# Nanobody variants against a DUF424 domain-containing protein

Target, a DUF424 domain-containing protein from Methanosarcinaceae: MYVKTYKTEKHFMVAACDKELIGQTLKNEKCEIKVNASFYQGEETTEDVLEDLLMRATTANLIGQKAVACAVRCGIVDPNTAIYFDEIPHALYFTL

Starting nanobody (VHH), numbered sequentially along the chain: QVQLQESGGGLVQPGSSLRLSCAASGFTFDSYNMHWVRQAPGKGPEWVSIIRGNGKRINYATSVKGRFSISRDNPSKTLYLQMNSLRPEDSAVYYCARDDKGSYYNLKNLGFPYRGQGTQVTVSS

The two are predicted to dock like this:
Amino acid sequence: MYVKTYKTEKHFMVAACDKELIGQTLKNEKCEIKVNASFYQGEETTEDVLEDLLMRATTANLIGQKAVACAVRCGIVDPNTAIYFDEIPHALYFTL
Amino acid sequence: QVQLQESGGGLVQPGSSLRLSCAASGFTFDSYNMHWVRQAPGKGPEWVSIIRGNGKRINYATSVKGRFSISRDNPSKTLYLQMNSLRPEDSAVYYCARDDKGSYYNLKNLGFPYRGQGTQVTVSS
């Protein structure tokens, strides 16, 4: 997986994706999304490291089975609400 | 051998409560995150809830938040789901599942490698 973090004074956002998705355009019947390397591709990460980051996140943007599964295990994403591009889930998290 | 066995299902009226139990054996229970998953006839599986091994992190499907409560008792190796304000839409077979972190599963199909045989919950007017 790739991860890129974005910090401000009030926010900590984690963007993560499965490695193979970088640069792809994913489409379904309703929408399309480009897996933009400038947004998602920071460093390589493991599931454990990503979960630690997600536990501190105020927002998250996740694409791919592995990345979204990390967020489900962290207790921040309901996988039933994910948007699917075939078998590829996309999920967002934000604190209120 | 890893074994999970659900119990506590039944036929109840709308607005009723039920408490499901999942007895675990054959593994170090407190080392694993646990899930509840349900499947209604003719439908795909639906994720319900997660609790982490230490019990400190919990989440619910949007459809059950505020009505269901997941808990665990690590000494007795038992997972629970307290279901309140039951609705006909909650009718399903309920499964407990072990989260094998680092194992493959498909979030769309919820293909957990270890789950029990399930317990039937039927909510009918």

All structures and changes in binding described here are computed predictions, not measurements.

## I50E

Here I50E sharply lowers predicted binding relative to the starting design, which serves as the reference until a variant beats it. The binder's Ile50, in CDR2, rests against target Arg73. Glutamate might seem a natural partner for arginine, but the variant has no reliable docked structure. Burying a charge in place of a hydrophobic side chain may cost more than any pairing returns.

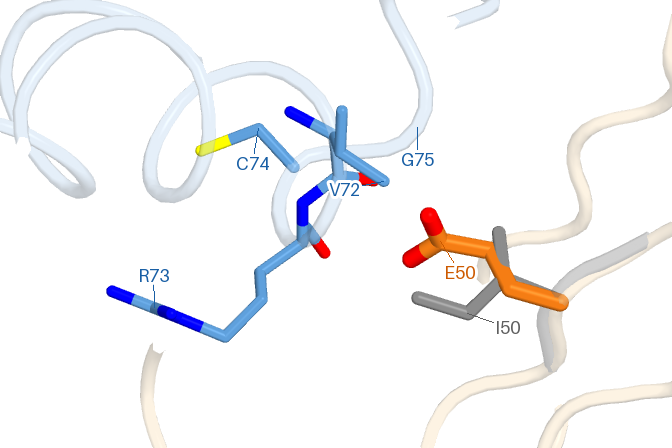
I50E laid onto the reference pose, with the old side chain gray, the new one orange and target Val72, Arg73, Cys74 and Gly75 blue. Here and below, any dashes link polar atoms that lie close in one sampled model; only those that persist from model to model count as bonds in the text.

## I50D

I50D versus the reference in predicted binding: a large advantage to the reference. The shorter acid also leaves the binder without a convincing placement. Both results suggest that position 50 suits a nonpolar surface against target Arg73 better than an opposite charge.

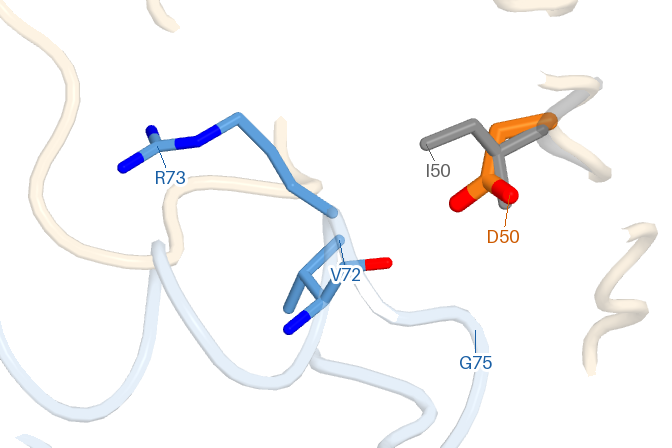
I50D laid onto the reference pose, near target Val72, Arg73 and Gly75.

## K101P

On this prediction, K101P would make binding little different. Lys101, in the binder's CDR3, forms salt bridges with target Asp48 and Glu51 and leans on Arg73, whereas proline only grazes target Glu47. A new backbone hydrogen bond from binder Asp100 to target Arg73 may offset the losses. The reference keeps lysine.

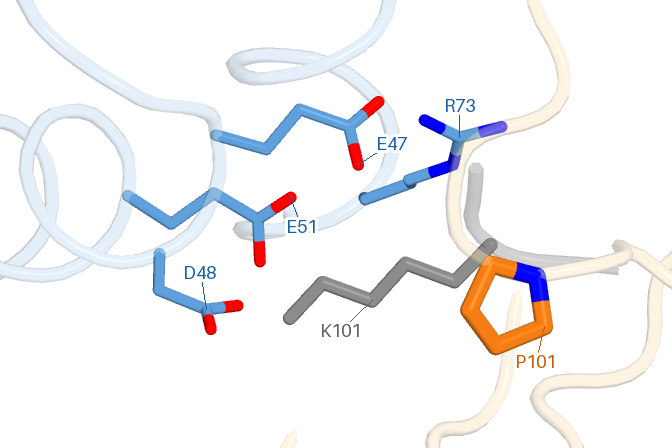
K101P with target Glu47, Asp48, Glu51 and Arg73.

## R57K + L107A

The R57K + L107A variant is predicted to bind the target worse. In CDR2, binder Arg57 hydrogen-bonds to the backbone of target Met55 and Cys74, which lysine merely touches. In CDR3, binder Leu107 lies against target Val68 and Ala69 and bonds through its backbone to Gln65. Alanine sits against target Tyr84 instead, and binder Lys108 loses Tyr84 and Asp86. New contacts elsewhere in CDR3 do not appear to compensate, and neither swap can be blamed alone.

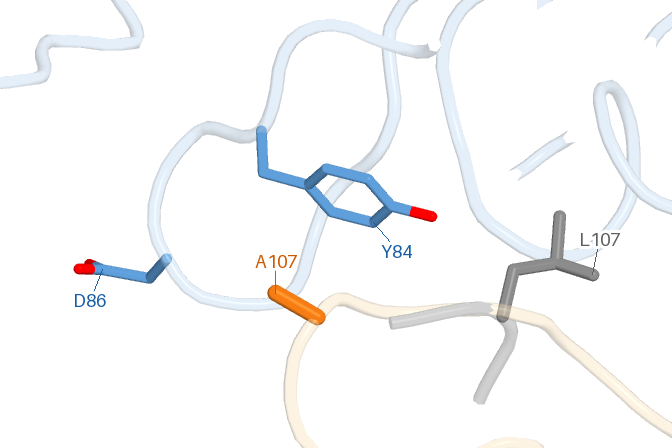
L107A near target Tyr84 and Asp86, with the old binder laid onto the new pose.

## R52K

Predicted binding verdict for R52K: steady. Binder Arg52, in CDR2, makes a salt bridge with target Glu51, touches Met55 and hydrogen-bonds to the Arg73 backbone. Lysine keeps only the salt bridge, which suggests that the other contacts are dispensable. The swap is not carried forward.

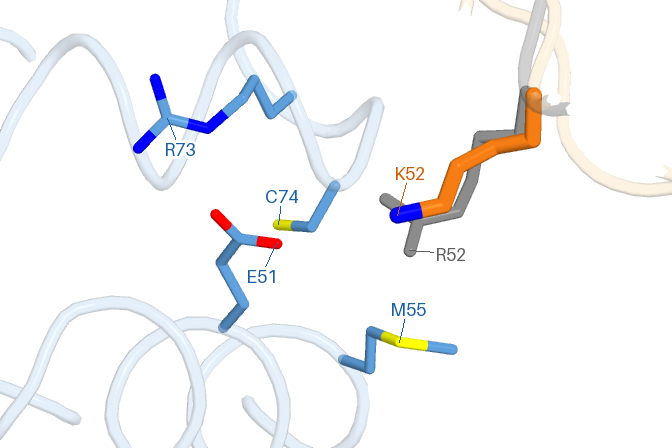
R52K with target Glu51, Met55, Arg73 and Cys74.

## N59D

With N59D introduced, the binder's predicted affinity falls steeply. Asn59, in its CDR2, lies against target Gly75 and hydrogen-bonds to that residue's backbone. The aspartate variant yields no trustworthy complex. Aspartate has nearly the same shape but is charged and cannot donate a side-chain hydrogen bond, probably a poor match for backbone carbonyls.

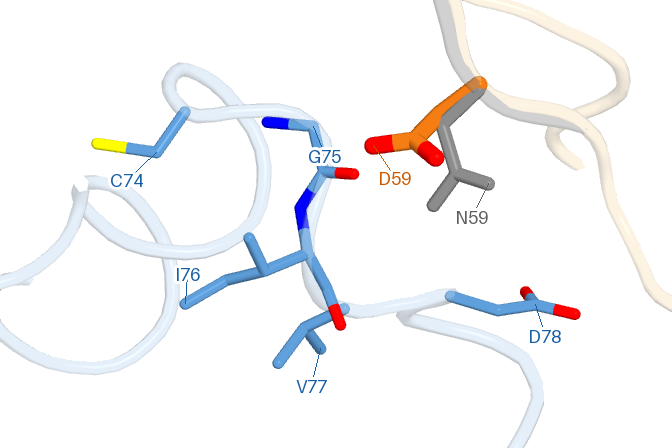
N59D laid onto the reference pose, beside the target stretch from Cys74 to Asp78.

## R57F

Here R57F lowers computed binding. Phenylalanine preserves the binder's contact with target Met55, but it cannot reproduce arginine's hydrogen bonds to the backbone of Met55 and Cys74. Hydrophobic contact alone seems insufficient at this position.

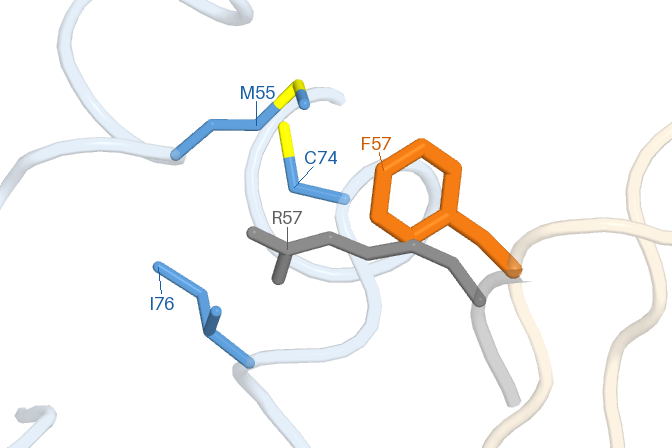
R57F with target Met55, Cys74 and Ile76.

## G53W

G53W versus the reference in modelled binding: a tie. Neither glycine nor tryptophan at this CDR2 position makes a lasting contact with the target, so the added bulk apparently finds nothing to grip. Binder Arg52 loses its salt bridge with target Glu51 at no evident cost. The reference retains glycine.

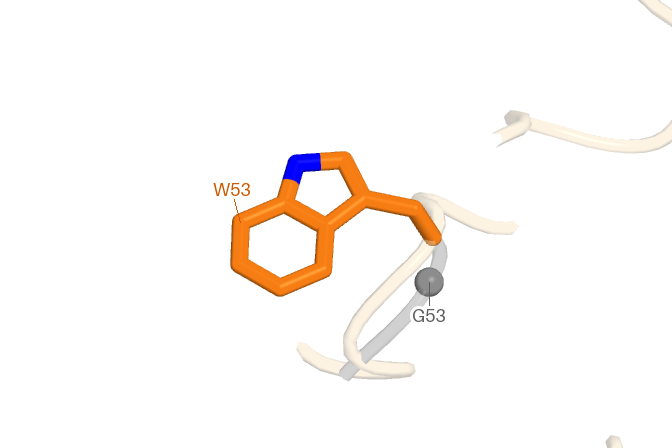
G53W, with no target residue close enough to be drawn.

## N106Y

On this prediction, N106Y would leave binding about the same. Binder Asn106, in CDR3, hydrogen-bonds to target Glu87. Tyrosine settles against target Gln65 instead, while binder Leu107 loses its backbone bond to that residue. The exchange appears even, and the reference stands.

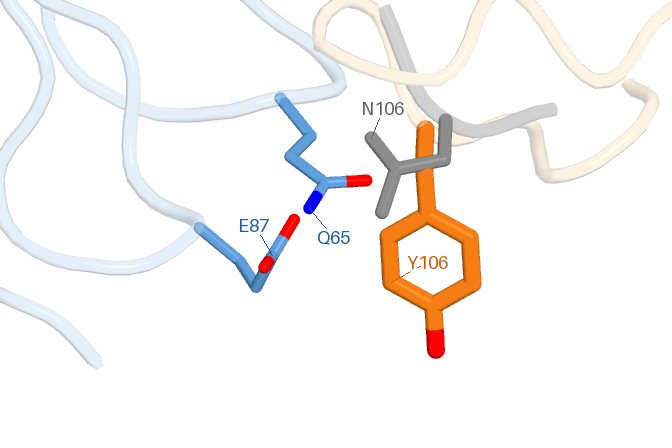
N106Y with target Gln65 and Glu87.

## I50P + R52K

The I50P + R52K variant is expected to bind the target far worse. Binder Pro50 gives up the contact with target Arg73 and only brushes Val72. Binder Lys52 keeps the salt bridge to target Glu51 and touches Cys74, while binder Lys108 loses its backbone bond to target Tyr84. Because R52K alone is neutral, proline is the likely cause: it removes isoleucine's packing and may distort the strand.

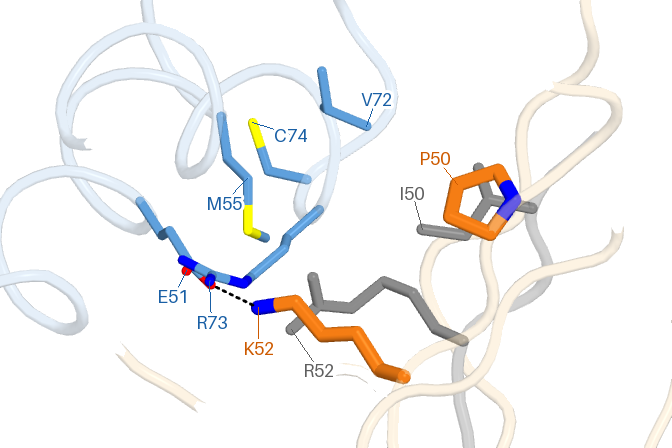
I50P + R52K with target Glu51, Met55, Val72, Arg73 and Cys74.

## R57N

Computed binding verdict for R57N: steady. The binder's Asn57 lets go of target Met55 but still hydrogen-bonds to the Cys74 backbone, and binder Gly102 gains a backbone bond to target Glu47. Set beside R57F, this suggests that hydrogen bonding matters more here than bulk. Arginine stays in the reference.

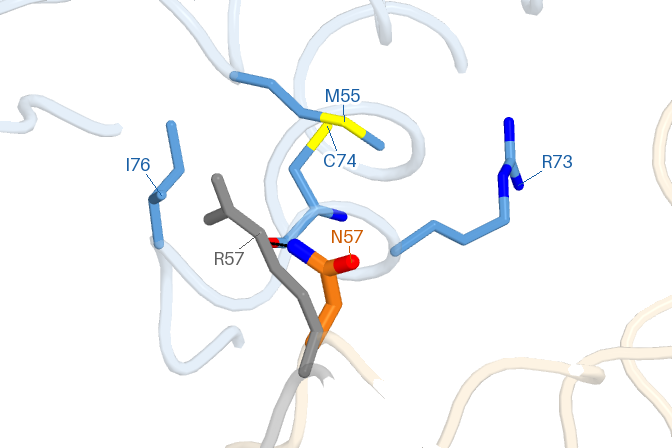
R57N with target Met55, Arg73, Cys74 and Ile76.

## R52E

With R52E introduced, modelled affinity drops sharply. No dependable pose emerges, so the explanation rests on chemistry: the swap puts an acid where the binder faces target Glu51. Since the G53W variant loses that salt bridge harmlessly, repulsion is a likelier cause than the missing bridge.

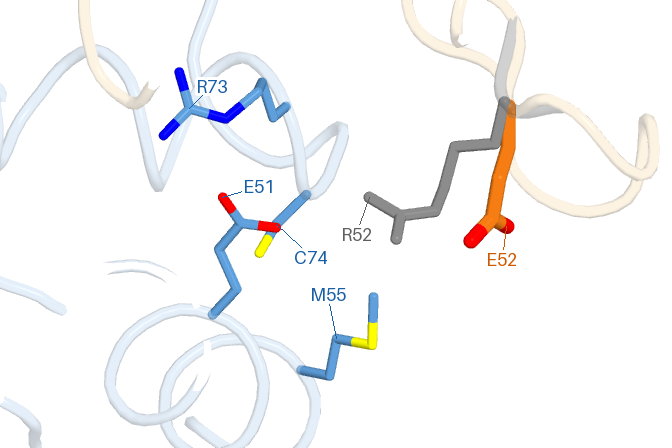
R52E laid onto the reference pose, near target Glu51, Met55, Arg73 and Cys74.

## N106S

Here N106S raises predicted binding, and the variant becomes the reference. Serine keeps the hydrogen bond to target Glu87. Around it, binder Tyr105 gains a backbone bond to target Gln65 and binder Asn109 bonds to Glu87, though binder Lys108 loses its backbone bond to target Tyr84. The smaller side chain may let CDR3 settle more favorably.

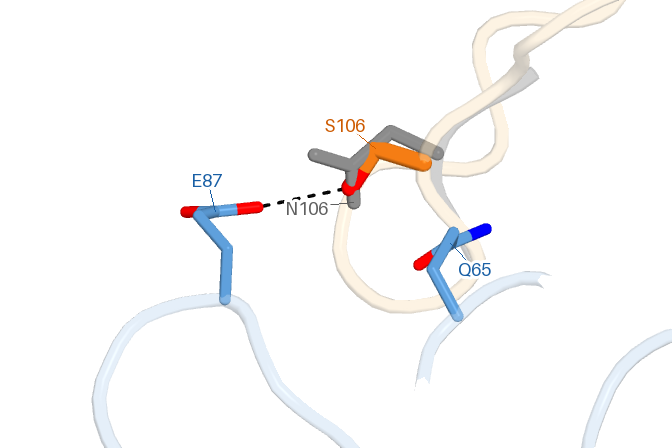
N106S with target Gln65 and Glu87.

## N33Y

N33Y versus the reference in predicted binding: advantage to the variant. Binder Asn33, in CDR1, hardly reaches target Arg73. Tyrosine lies against it and hydrogen-bonds to target Glu51, a double role that plausibly suits a ring tipped with a hydroxyl.

The binder's CDR2 contacts also shift. Its Arg52 releases target Glu51 and the Arg73 backbone, its Arg57 gains salt bridges with target Glu51 and Asp52, and its Asn59 trades a bond to the target backbone at Gly75 for one at Val72. The reference now carries N33Y + N106S.

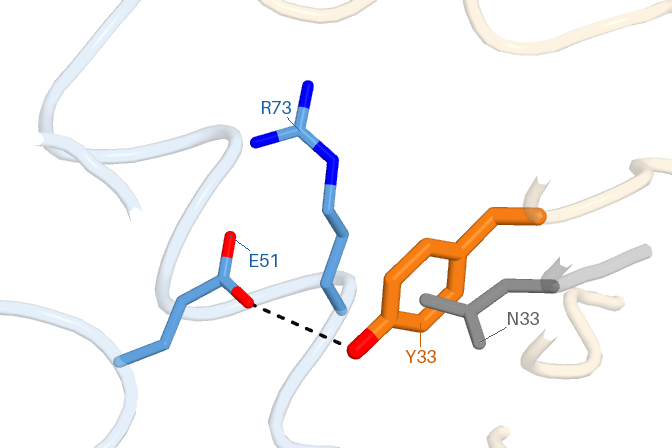
N33Y with target Glu51 and Arg73.

## S106N + G111D

On this prediction, S106N + G111D would make binding stronger. The restored binder Asn106 only skims target Gln65 and Glu87, without serine's hydrogen bond. Position 111, also in CDR3, has no persistent target contact as either glycine or aspartate. The contacts do not explain the gain, and neither swap can take the credit alone. Both enter the new reference.

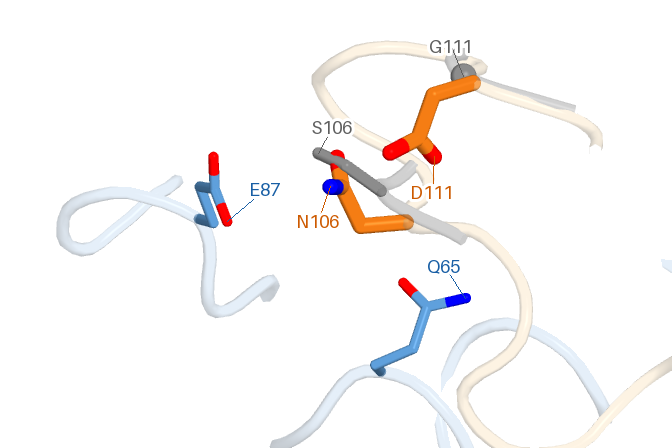
S106N + G111D with target Gln65 and Glu87.

## Y33N

The Y33N variant is predicted to bind the target far worse. Asparagine loses the hydrogen bond to target Glu51 and nearly all contact with Arg73. The binder's CDR2 reverts too: its Arg52 and Asn59 regain their earlier bonds, and its Arg57 loses the salt bridges to target Glu51 and Asp52. This reversal supports the idea that Tyr33 both makes contacts and organizes its neighbors. Tyrosine stays.

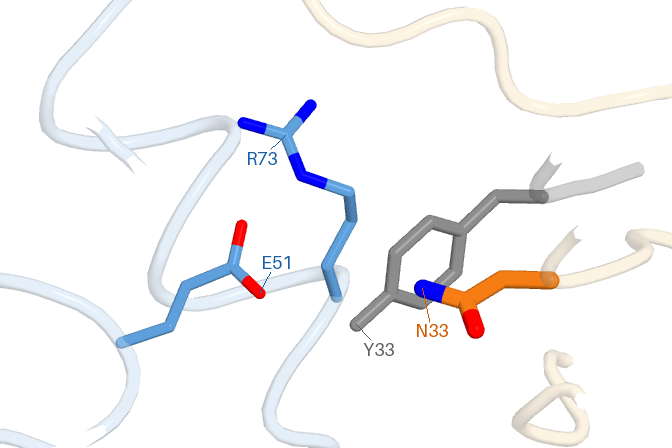
Y33N with target Glu51 and Arg73.

## L107Q + K108N

Predicted binding verdict for L107Q + K108N: greatly worsened. Binder Leu107 covers target Val68, Ala69 and Pro79, whereas glutamine moves to target Tyr84 and Asp86. Binder Lys108 touches target Tyr84 and Glu87 and bonds to the Asp86 backbone, whereas asparagine holds no stable contact. Binder Tyr33 and Lys101 also lose their bonds to target Glu51. Losing leucine from a hydrophobic patch probably contributes, but the two swaps cannot be separated.

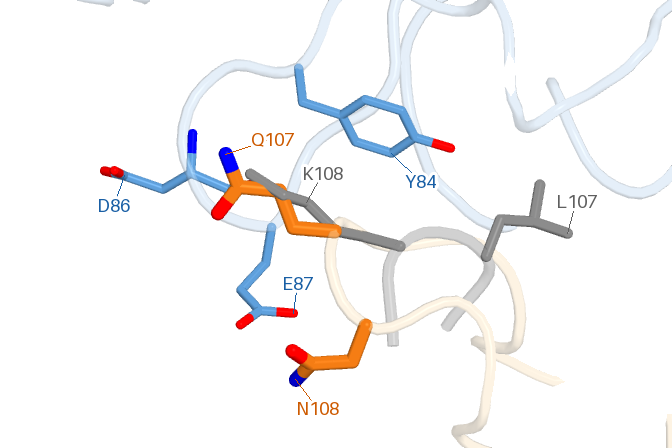
L107Q + K108N near target Tyr84, Asp86 and Glu87, with the old binder laid onto the new pose.

## D99E

With D99E introduced, the binder's expected affinity falls. In this reference, Asp99 of CDR3 forms a salt bridge with target Arg73, and glutamate keeps it. However, binder Tyr33 loses its bond to target Glu51, and binder Lys101 moves off target Glu47. The longer acid may disturb its neighbors, outweighing a new contact from binder Leu107 to target Gln65 and relief of the like-charge approach between Lys101 and Arg73.

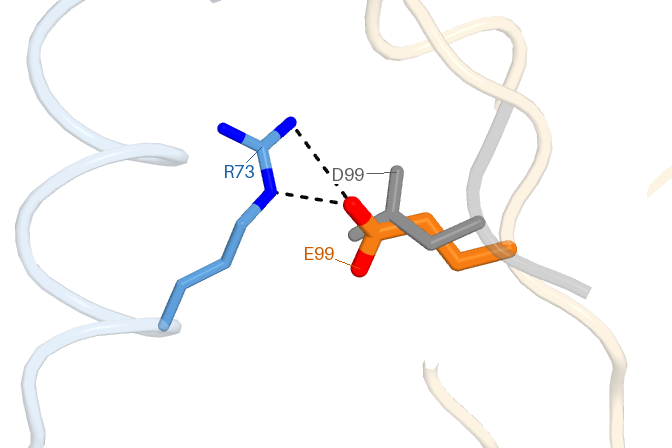
D99E with target Arg73.

## Y33L

Here Y33L lowers predicted binding. Leucine still rests on target Arg73 but has no hydroxyl for Glu51. Among other shifts, binder Arg57 loses its salt bridge to target Asp52 and binder Trp47 loses touch with target Val72, although binder Lys108 regains its backbone bond to target Tyr84. Packing seems to supply only part of tyrosine's benefit, and the swap is dropped.

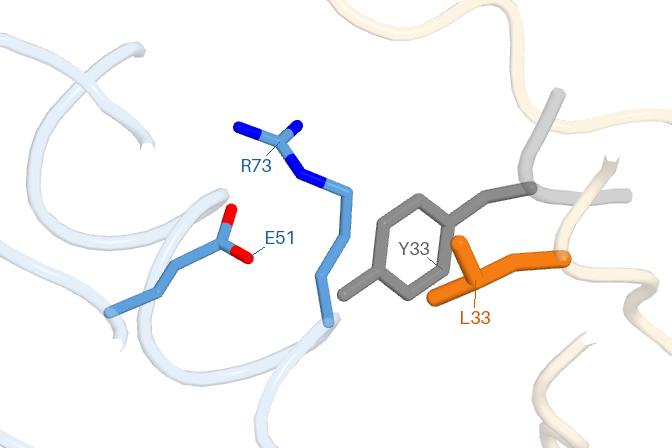
Y33L with target Glu51 and Arg73.

## The final design and what the target favors

The best design is the starting nanobody with N33Y + G111D, position 106 having returned to asparagine. It is predicted to bind far better than the start, with a confidently modelled interface.

Final sequence: QVQLQESGGGLVQPGSSLRLSCAASGFTFDSYYMHWVRQAPGKGPEWVSIIRGNGKRINYATSVKGRFSISRDNPSKTLYLQMNSLRPEDSAVYYCARDDKGSYYNLKNLDFPYRGQGTQVTVSS

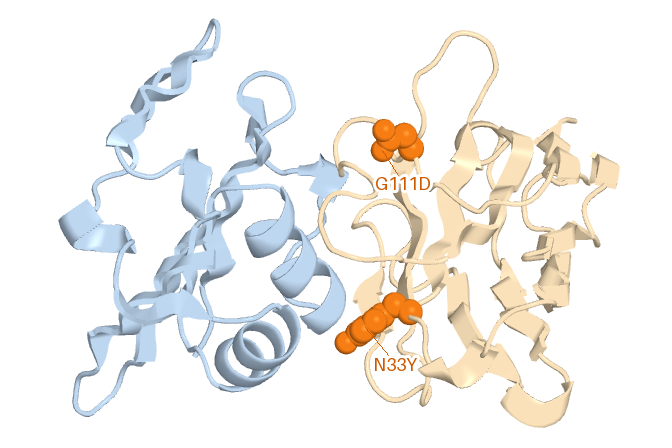
The whole final complex, with the target pale blue, the binder pale orange and the side chains changed by N33Y + G111D as orange spheres.

The predictions favor a binder that surrounds target Arg73 with a hydrophobic Ile50, a short acid at position 99 and a Tyr33 that also reaches target Glu51. Along the neighboring target backbone, they favor the neutral amide of binder Asn59. Binder position 57 appears to need polar bonding, which Arg57 supplies in the final design through target Glu51 and Asp52.

In CDR3, they favor keeping the binder's nonpolar Leu107 on target Val68, Ala69 and Pro79, and its long Lys108 beside target Tyr84, although this evidence comes only from paired swaps. Binder framework residues Trp47 and Thr62 contact the target's Asp78 to Asn80 stretch but are untested. Binder positions 53, 101 and 106 tolerate the swaps tried, and the role of Asp111 remains unexplained.

The predictions most clearly disfavor acids at binder positions 50, 52 and 59, and probably proline at 50. They also count against phenylalanine at 57, a longer acid at 99, and asparagine or leucine in place of Tyr33.